Our target was a bacterial head-tail adaptor protein.

Its sequence: MTAVIATAVDLLFTDPNIGQDAIWRAGGVGAGVTVRIVFRAPDAVANFGGGRFVAQSRFIDVRLSEVPNLATGDTFEIGSATYAVLGEPLADDDNLIWSAEVRAA

The starting minibinder: GKLTVSTFDLIVDEDEKDVEDIIKKIAKKLGVKIRRKWEKRNYSLYIAEFPDDNKYAAIIIYKKKNKLYIKIIIIIEDDDDN

All structures and binding effects here were computed from models, not measured.

The first mutant carried I75A, and its predicted engagement with the target remained about steady. Binder I75, on the fifth strand, had rested against V4 in a target helix, and alanine still reached that valine. Elsewhere, binder L3 picked up target V4, while binder Y62 lost a hydrogen bond to target N17. The full bulk of isoleucine seemed dispensable, but the starting design remained the current lead.

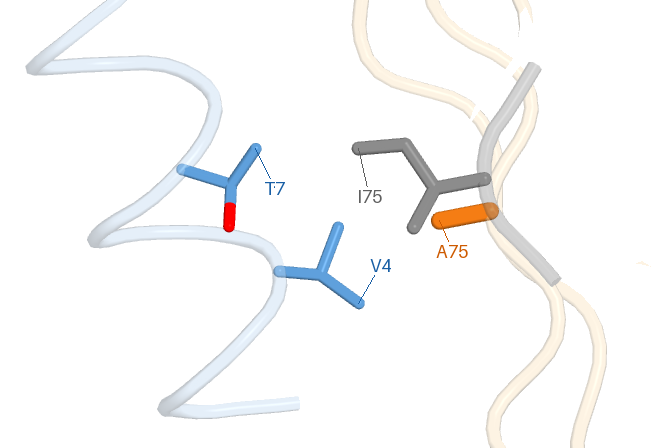
I75A beside target V4 and T7, with the old side chain in gray, the new one in orange and target residues in blue. Throughout, dashed lines are the polar contacts of just the one model drawn; the text follows the consensus of the predictions, so the two can differ.

At the same position, I75V was predicted to make the binder bind far worse. Valine touched target V4, just as isoleucine and alanine had. Since it lies between those two in size, a simple loss of bulk could hardly be the reason, and the contacts left this result unexplained.

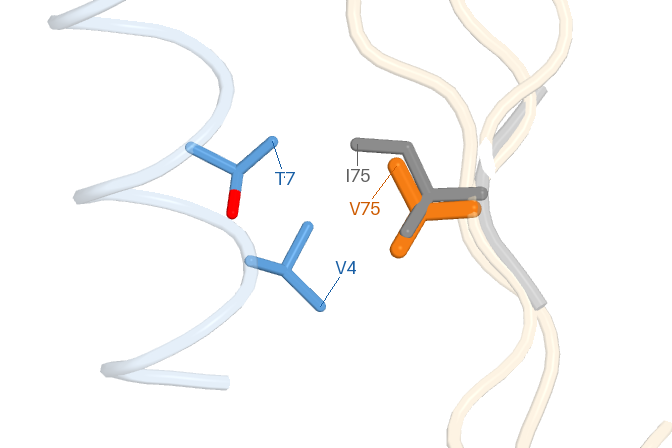
I75V beside target V4 and T7.

Then came I75R, and here the mutation sharply lowered predicted binding. The mutant could not be placed reliably on the target, so we had no new contacts to read. A long, charged side chain may have been a poor neighbor for the target's nonpolar V4, but that remained a guess.

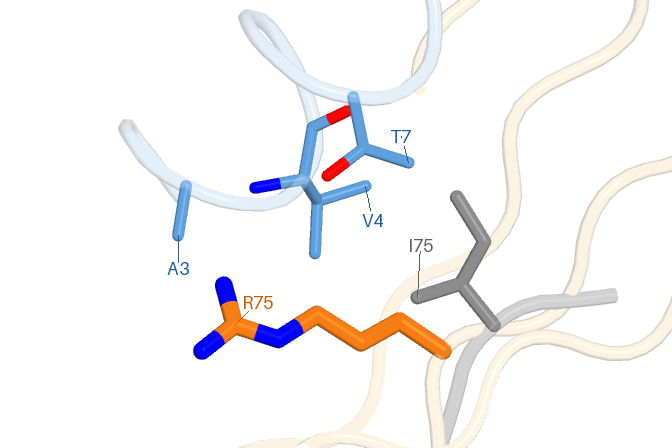
I75R with target A3, V4 and T7.

Through L3A and K71L, the binder was modified in two places, and its predicted affinity fell. On the first strand, binder L3 had touched target A3, whereas alanine found no lasting partner. On the fifth, binder K71 had formed a salt bridge with target D15. Leucine lay against target D15 and I18 but offered no charge, and binder D9 now sat near D15, acid beside acid. Binder W38 and Y62 also lost hydrogen bonds. Either mutation, or both, could have been responsible.

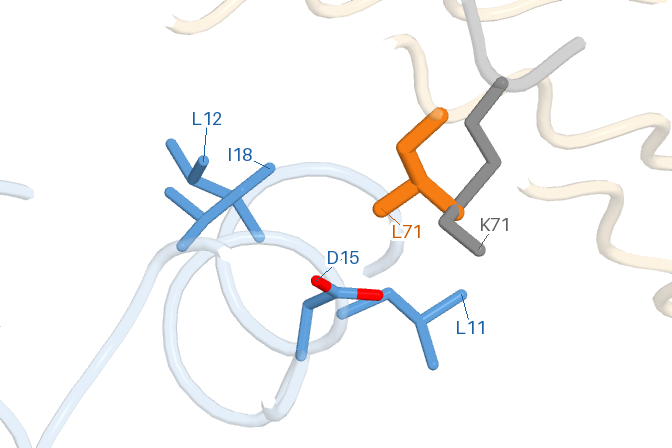
K71L with target L11, L12, D15 and I18.

With K40I introduced, the binder's computed affinity fell steeply. Binder K40, in the loop between the second and third strands, had leaned against the target's R40. You might have expected that removing one of two neighboring positive charges would help. But isoleucine made no stable contact with the target, and the hydrogen bonds from binder W38 to target D92 and from binder Y62 to target N17 disappeared. The lysine apparently contributed more than its repulsion cost.

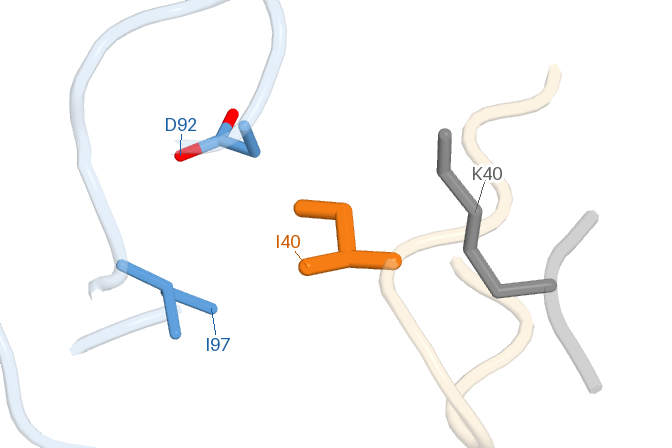
K40I with target D92 and I97, the old binder laid onto the new pose.

Predicted affinity following Y62R turned out lower. Binder Y62, on the fourth strand, had lain against N17 and I18 in a target loop and hydrogen-bonded to N17. Arginine kept both neighbors, with its hydrogen bond going to the backbone of N17. Perhaps the flat, rigid ring suited this partly nonpolar patch better than a flexible, charged chain did.

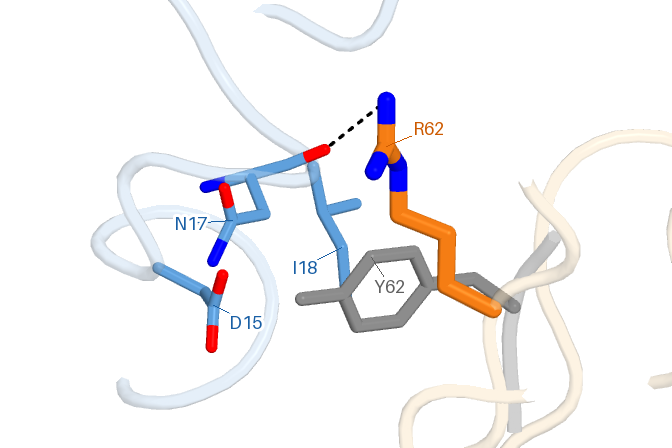
Y62R with target D15, N17 and I18.

The next mutant was R41D, and its modelled engagement with the target intensified greatly. In the binder's loop, R41 had touched target P42 and D43. Aspartate kept the contact with P42 and settled against target R40, forming a salt bridge. Its neighbor, binder K40, gained a salt bridge too, with target D61, while binder W38 packed against target D92 and binder L45 against target V9.

The likely lesson was charge complementarity. A loop that had brought two positive side chains toward a target arginine now offered an acid to that arginine and a base to a nearby acid. This mutant became the current lead.

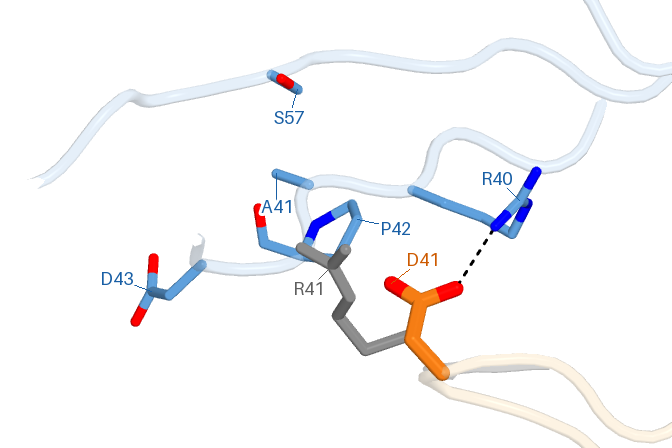
R41D with target R40, A41, P42, D43 and S57.

On this new background Y62R was tried again, and the prediction was that it bound far worse than the current lead. As before, arginine took over the tyrosine's contacts with target N17 and I18 and bonded to the N17 backbone. This time the salt bridge between binder K40 and target D61 was lost as well, which may account for the larger penalty.

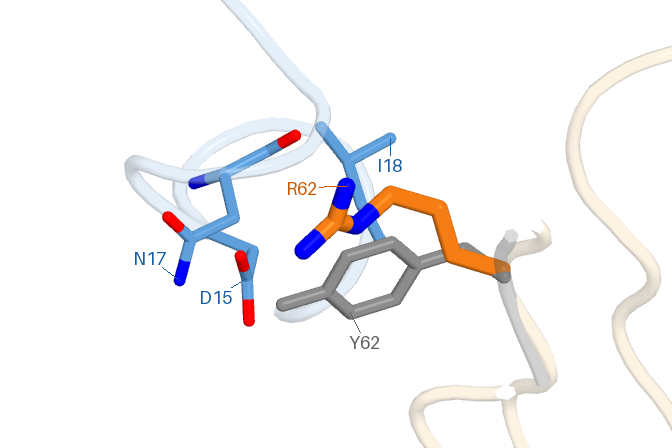
Y62R in the R41D background, with target D15, N17 and I18.

Back on the first strand, L3S strongly lowered predicted binding. In the current lead, binder L3 had covered A3 and T7 of the target helix, and the small, polar serine held on to neither. Binder E77 gained a contact with target V4, but the bridge from binder K40 to target D61 was lost. The helix seemed to need a nonpolar side chain long enough to reach it.

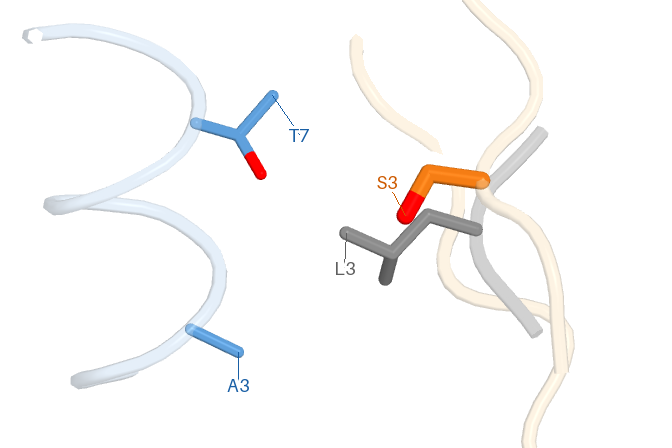
L3S with target A3 and T7.

The binder was next modified through K40L, and its expected affinity fell a long way. By now binder K40 was both bridging to target D61 and hydrogen-bonding to target S99. Leucine still touched target R40 but could make neither polar interaction. Binder W38 also let go of target D92, and binder L45 of target V9. Together with the isoleucine result, this suggested that hydrophobic bulk was no substitute for lysine in such polar surroundings.

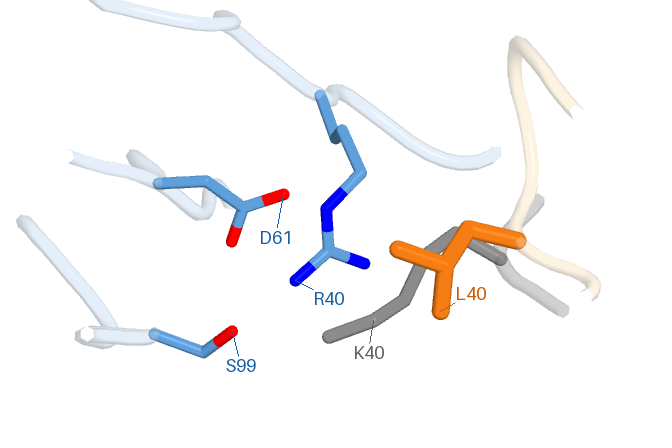
K40L with target R40, D61 and S99.

With K40R and I47V introduced together, the predicted affinity rose. The binder's new R40 kept the salt bridge to target D61 and still lay against the target's own R40, despite their like charges. On the third strand, binder V47 touched target I5, as isoleucine had. Arginine's broad, flat charged group can pair well with a carboxylate, which may have helped, but the contacts changed little and neither mutation was tested alone. Both were carried forward, with R41D, in the current lead.

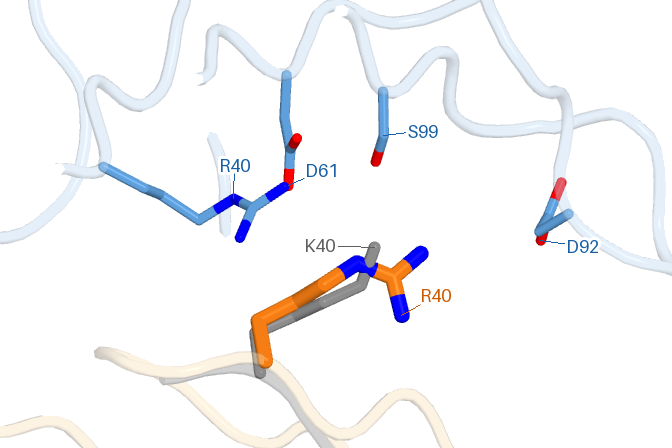
K40R with target R40, D61, D92 and S99.

Computed affinity following V5L turned out higher. Binder V5, on the first strand, had only grazed L11 of the target helix, whereas leucine packed properly against it. The extra reach probably closed a gap between two nonpolar surfaces and shielded them from water. V5L joined the current lead.

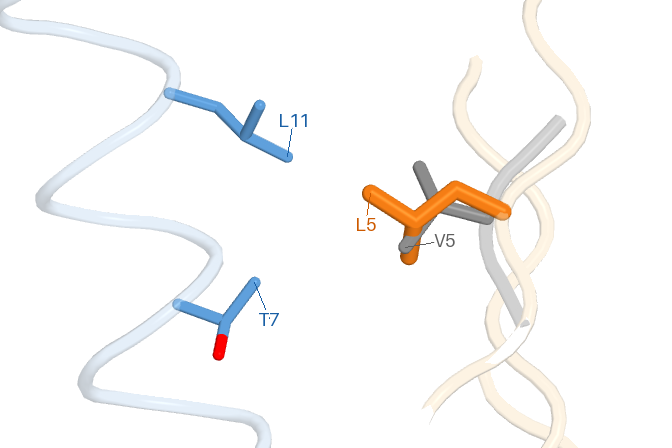
V5L with target T7 and L11.

The following mutant carried L5A, and its predicted engagement with the target faded. Where binder L5 had met target L11, alanine made no persistent contact. That gave us a consistent series at this position: alanine fell short, valine just brushed the target, and leucine sat against it. Reach appeared to be what mattered.

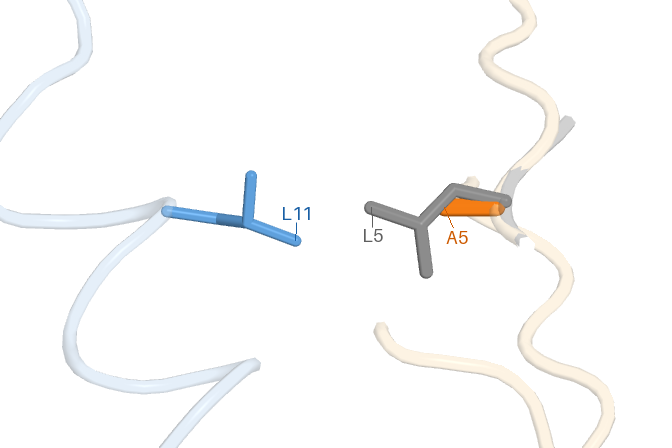
L5A with target L11.

For L45I, the prediction was a binder that bound far worse. Binder L45, on the third strand, had spanned A8, V9 and L12 of the target helix. Isoleucine kept V9 and L12 but missed A8. Binder A58 also lost target A8, and binder W38 shifted from target V9 and I97 toward D94. Leucine and isoleucine are the same size, but isoleucine branches closer to the backbone, so its shape probably disturbed a snug fit shared among several side chains.

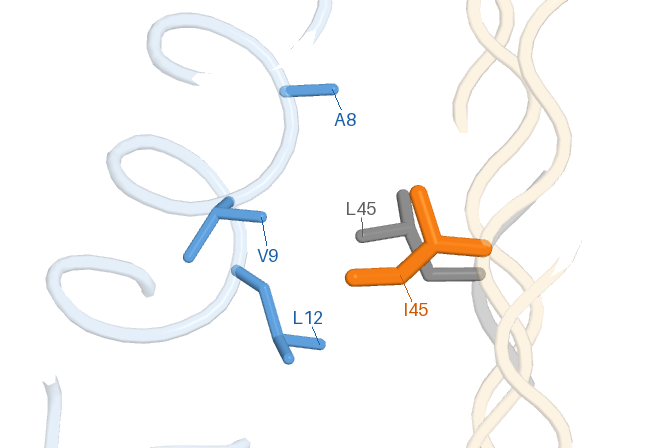
L45I with target A8, V9 and L12.

Another mutant combined I73V and I75M, and here predicted binding stayed about level. Both fifth-strand positions kept their partners, with binder V73 on target L11 and binder M75 on target V4. Binder I60 also gained a contact with L11, and binder L3 with V4. The helix seemed to accept this pair of nonpolar replacements without profiting from it, and neither was kept.

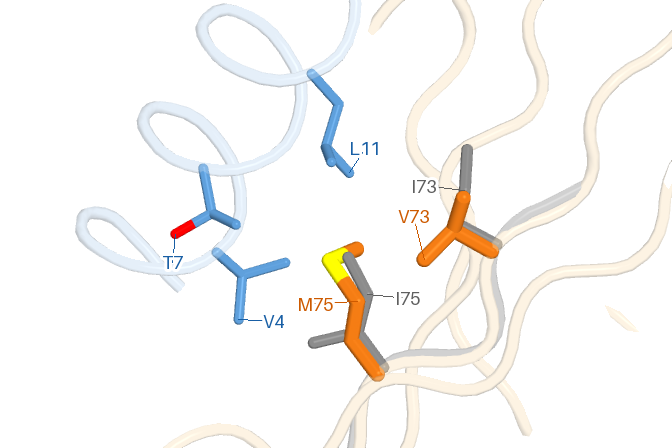
I73V and I75M with target V4, T7 and L11.

When the binder was modified through L5A and R36M, its modelled affinity fell sharply. Alanine again lost the contact with target L11. Binder R36, on the second strand, had done two jobs, lying against target I5 and forming a salt bridge with target D94, and methionine did only the first. Because L5A alone had cost less against the same current lead, the missing bridge plausibly added to the damage.

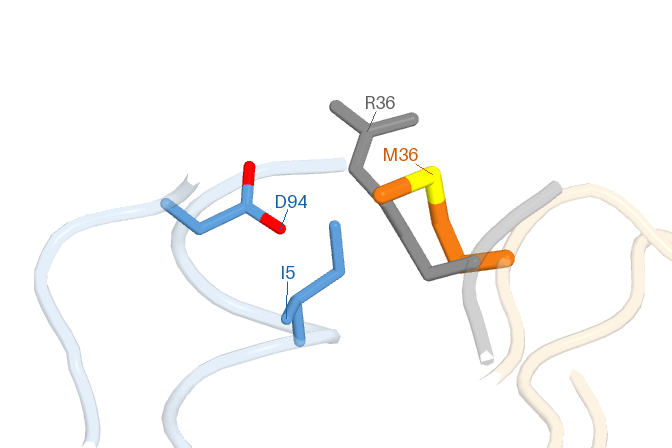
R36M with target I5 and D94.

With R36L introduced on its own, predicted affinity fell. Like methionine, leucine preserved the contact with target I5 and gave up the salt bridge to target D94. Binder V47 also lost target I5, and binder W38 lost target V9, and new contacts elsewhere on the helix evidently did not compensate. Both replacements pointed to the value of arginine's charged tip.

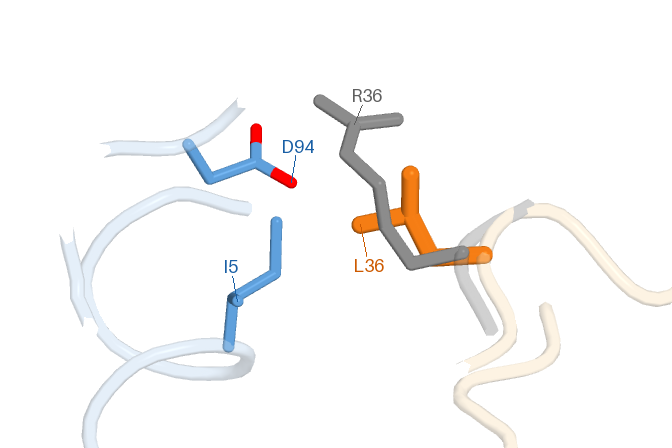
R36L with target I5 and D94.

The best design overall therefore carried V5L, K40R, R41D and I47V. It was predicted to bind far better than the starting design, and its interface was modelled with confidence.

Its sequence: GKLTLSTFDLIVDEDEKDVEDIIKKIAKKLGVKIRRKWERDNYSLYVAEFPDDNKYAAIIIYKKKNKLYIKIIIIIEDDDDN

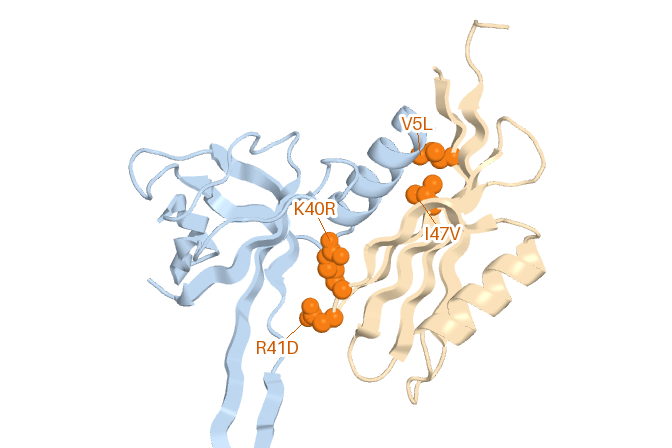
The whole final complex, with the target in pale blue, the binder in pale orange and the side chains that differ from the start as orange spheres.

So what did this target want from a binder? Along its helix, the predictions favored nonpolar side chains of suitable reach and shape: binder L3 against target T7, L5 against target L11, and L45 across target A8, V9 and L12. Binder positions 47, 73 and 75 accepted some nonpolar substitutions, although position 75 followed no simple size rule.

Around that surface, they favored paired charges: binder D41 with target R40, arginine or lysine at binder position 40 with target D61, and binder R36 with target D94. Binder K71 with target D15 probably belonged here too, though it was never changed alone. Aromatic residues completed the interface, with tyrosine preferred to arginine at binder position 62, beside target N17 and I18. Binder W38 and Y43 combined packing with hydrogen bonds to target D92 and D61, respectively, but no alternatives were tested.

The changes to avoid, according to the predictions, were shortening binder L3 or L5, swapping L45 for isoleucine, putting valine or arginine at position 75, and trading the positive charge at position 36 or 40 for a purely hydrophobic side chain.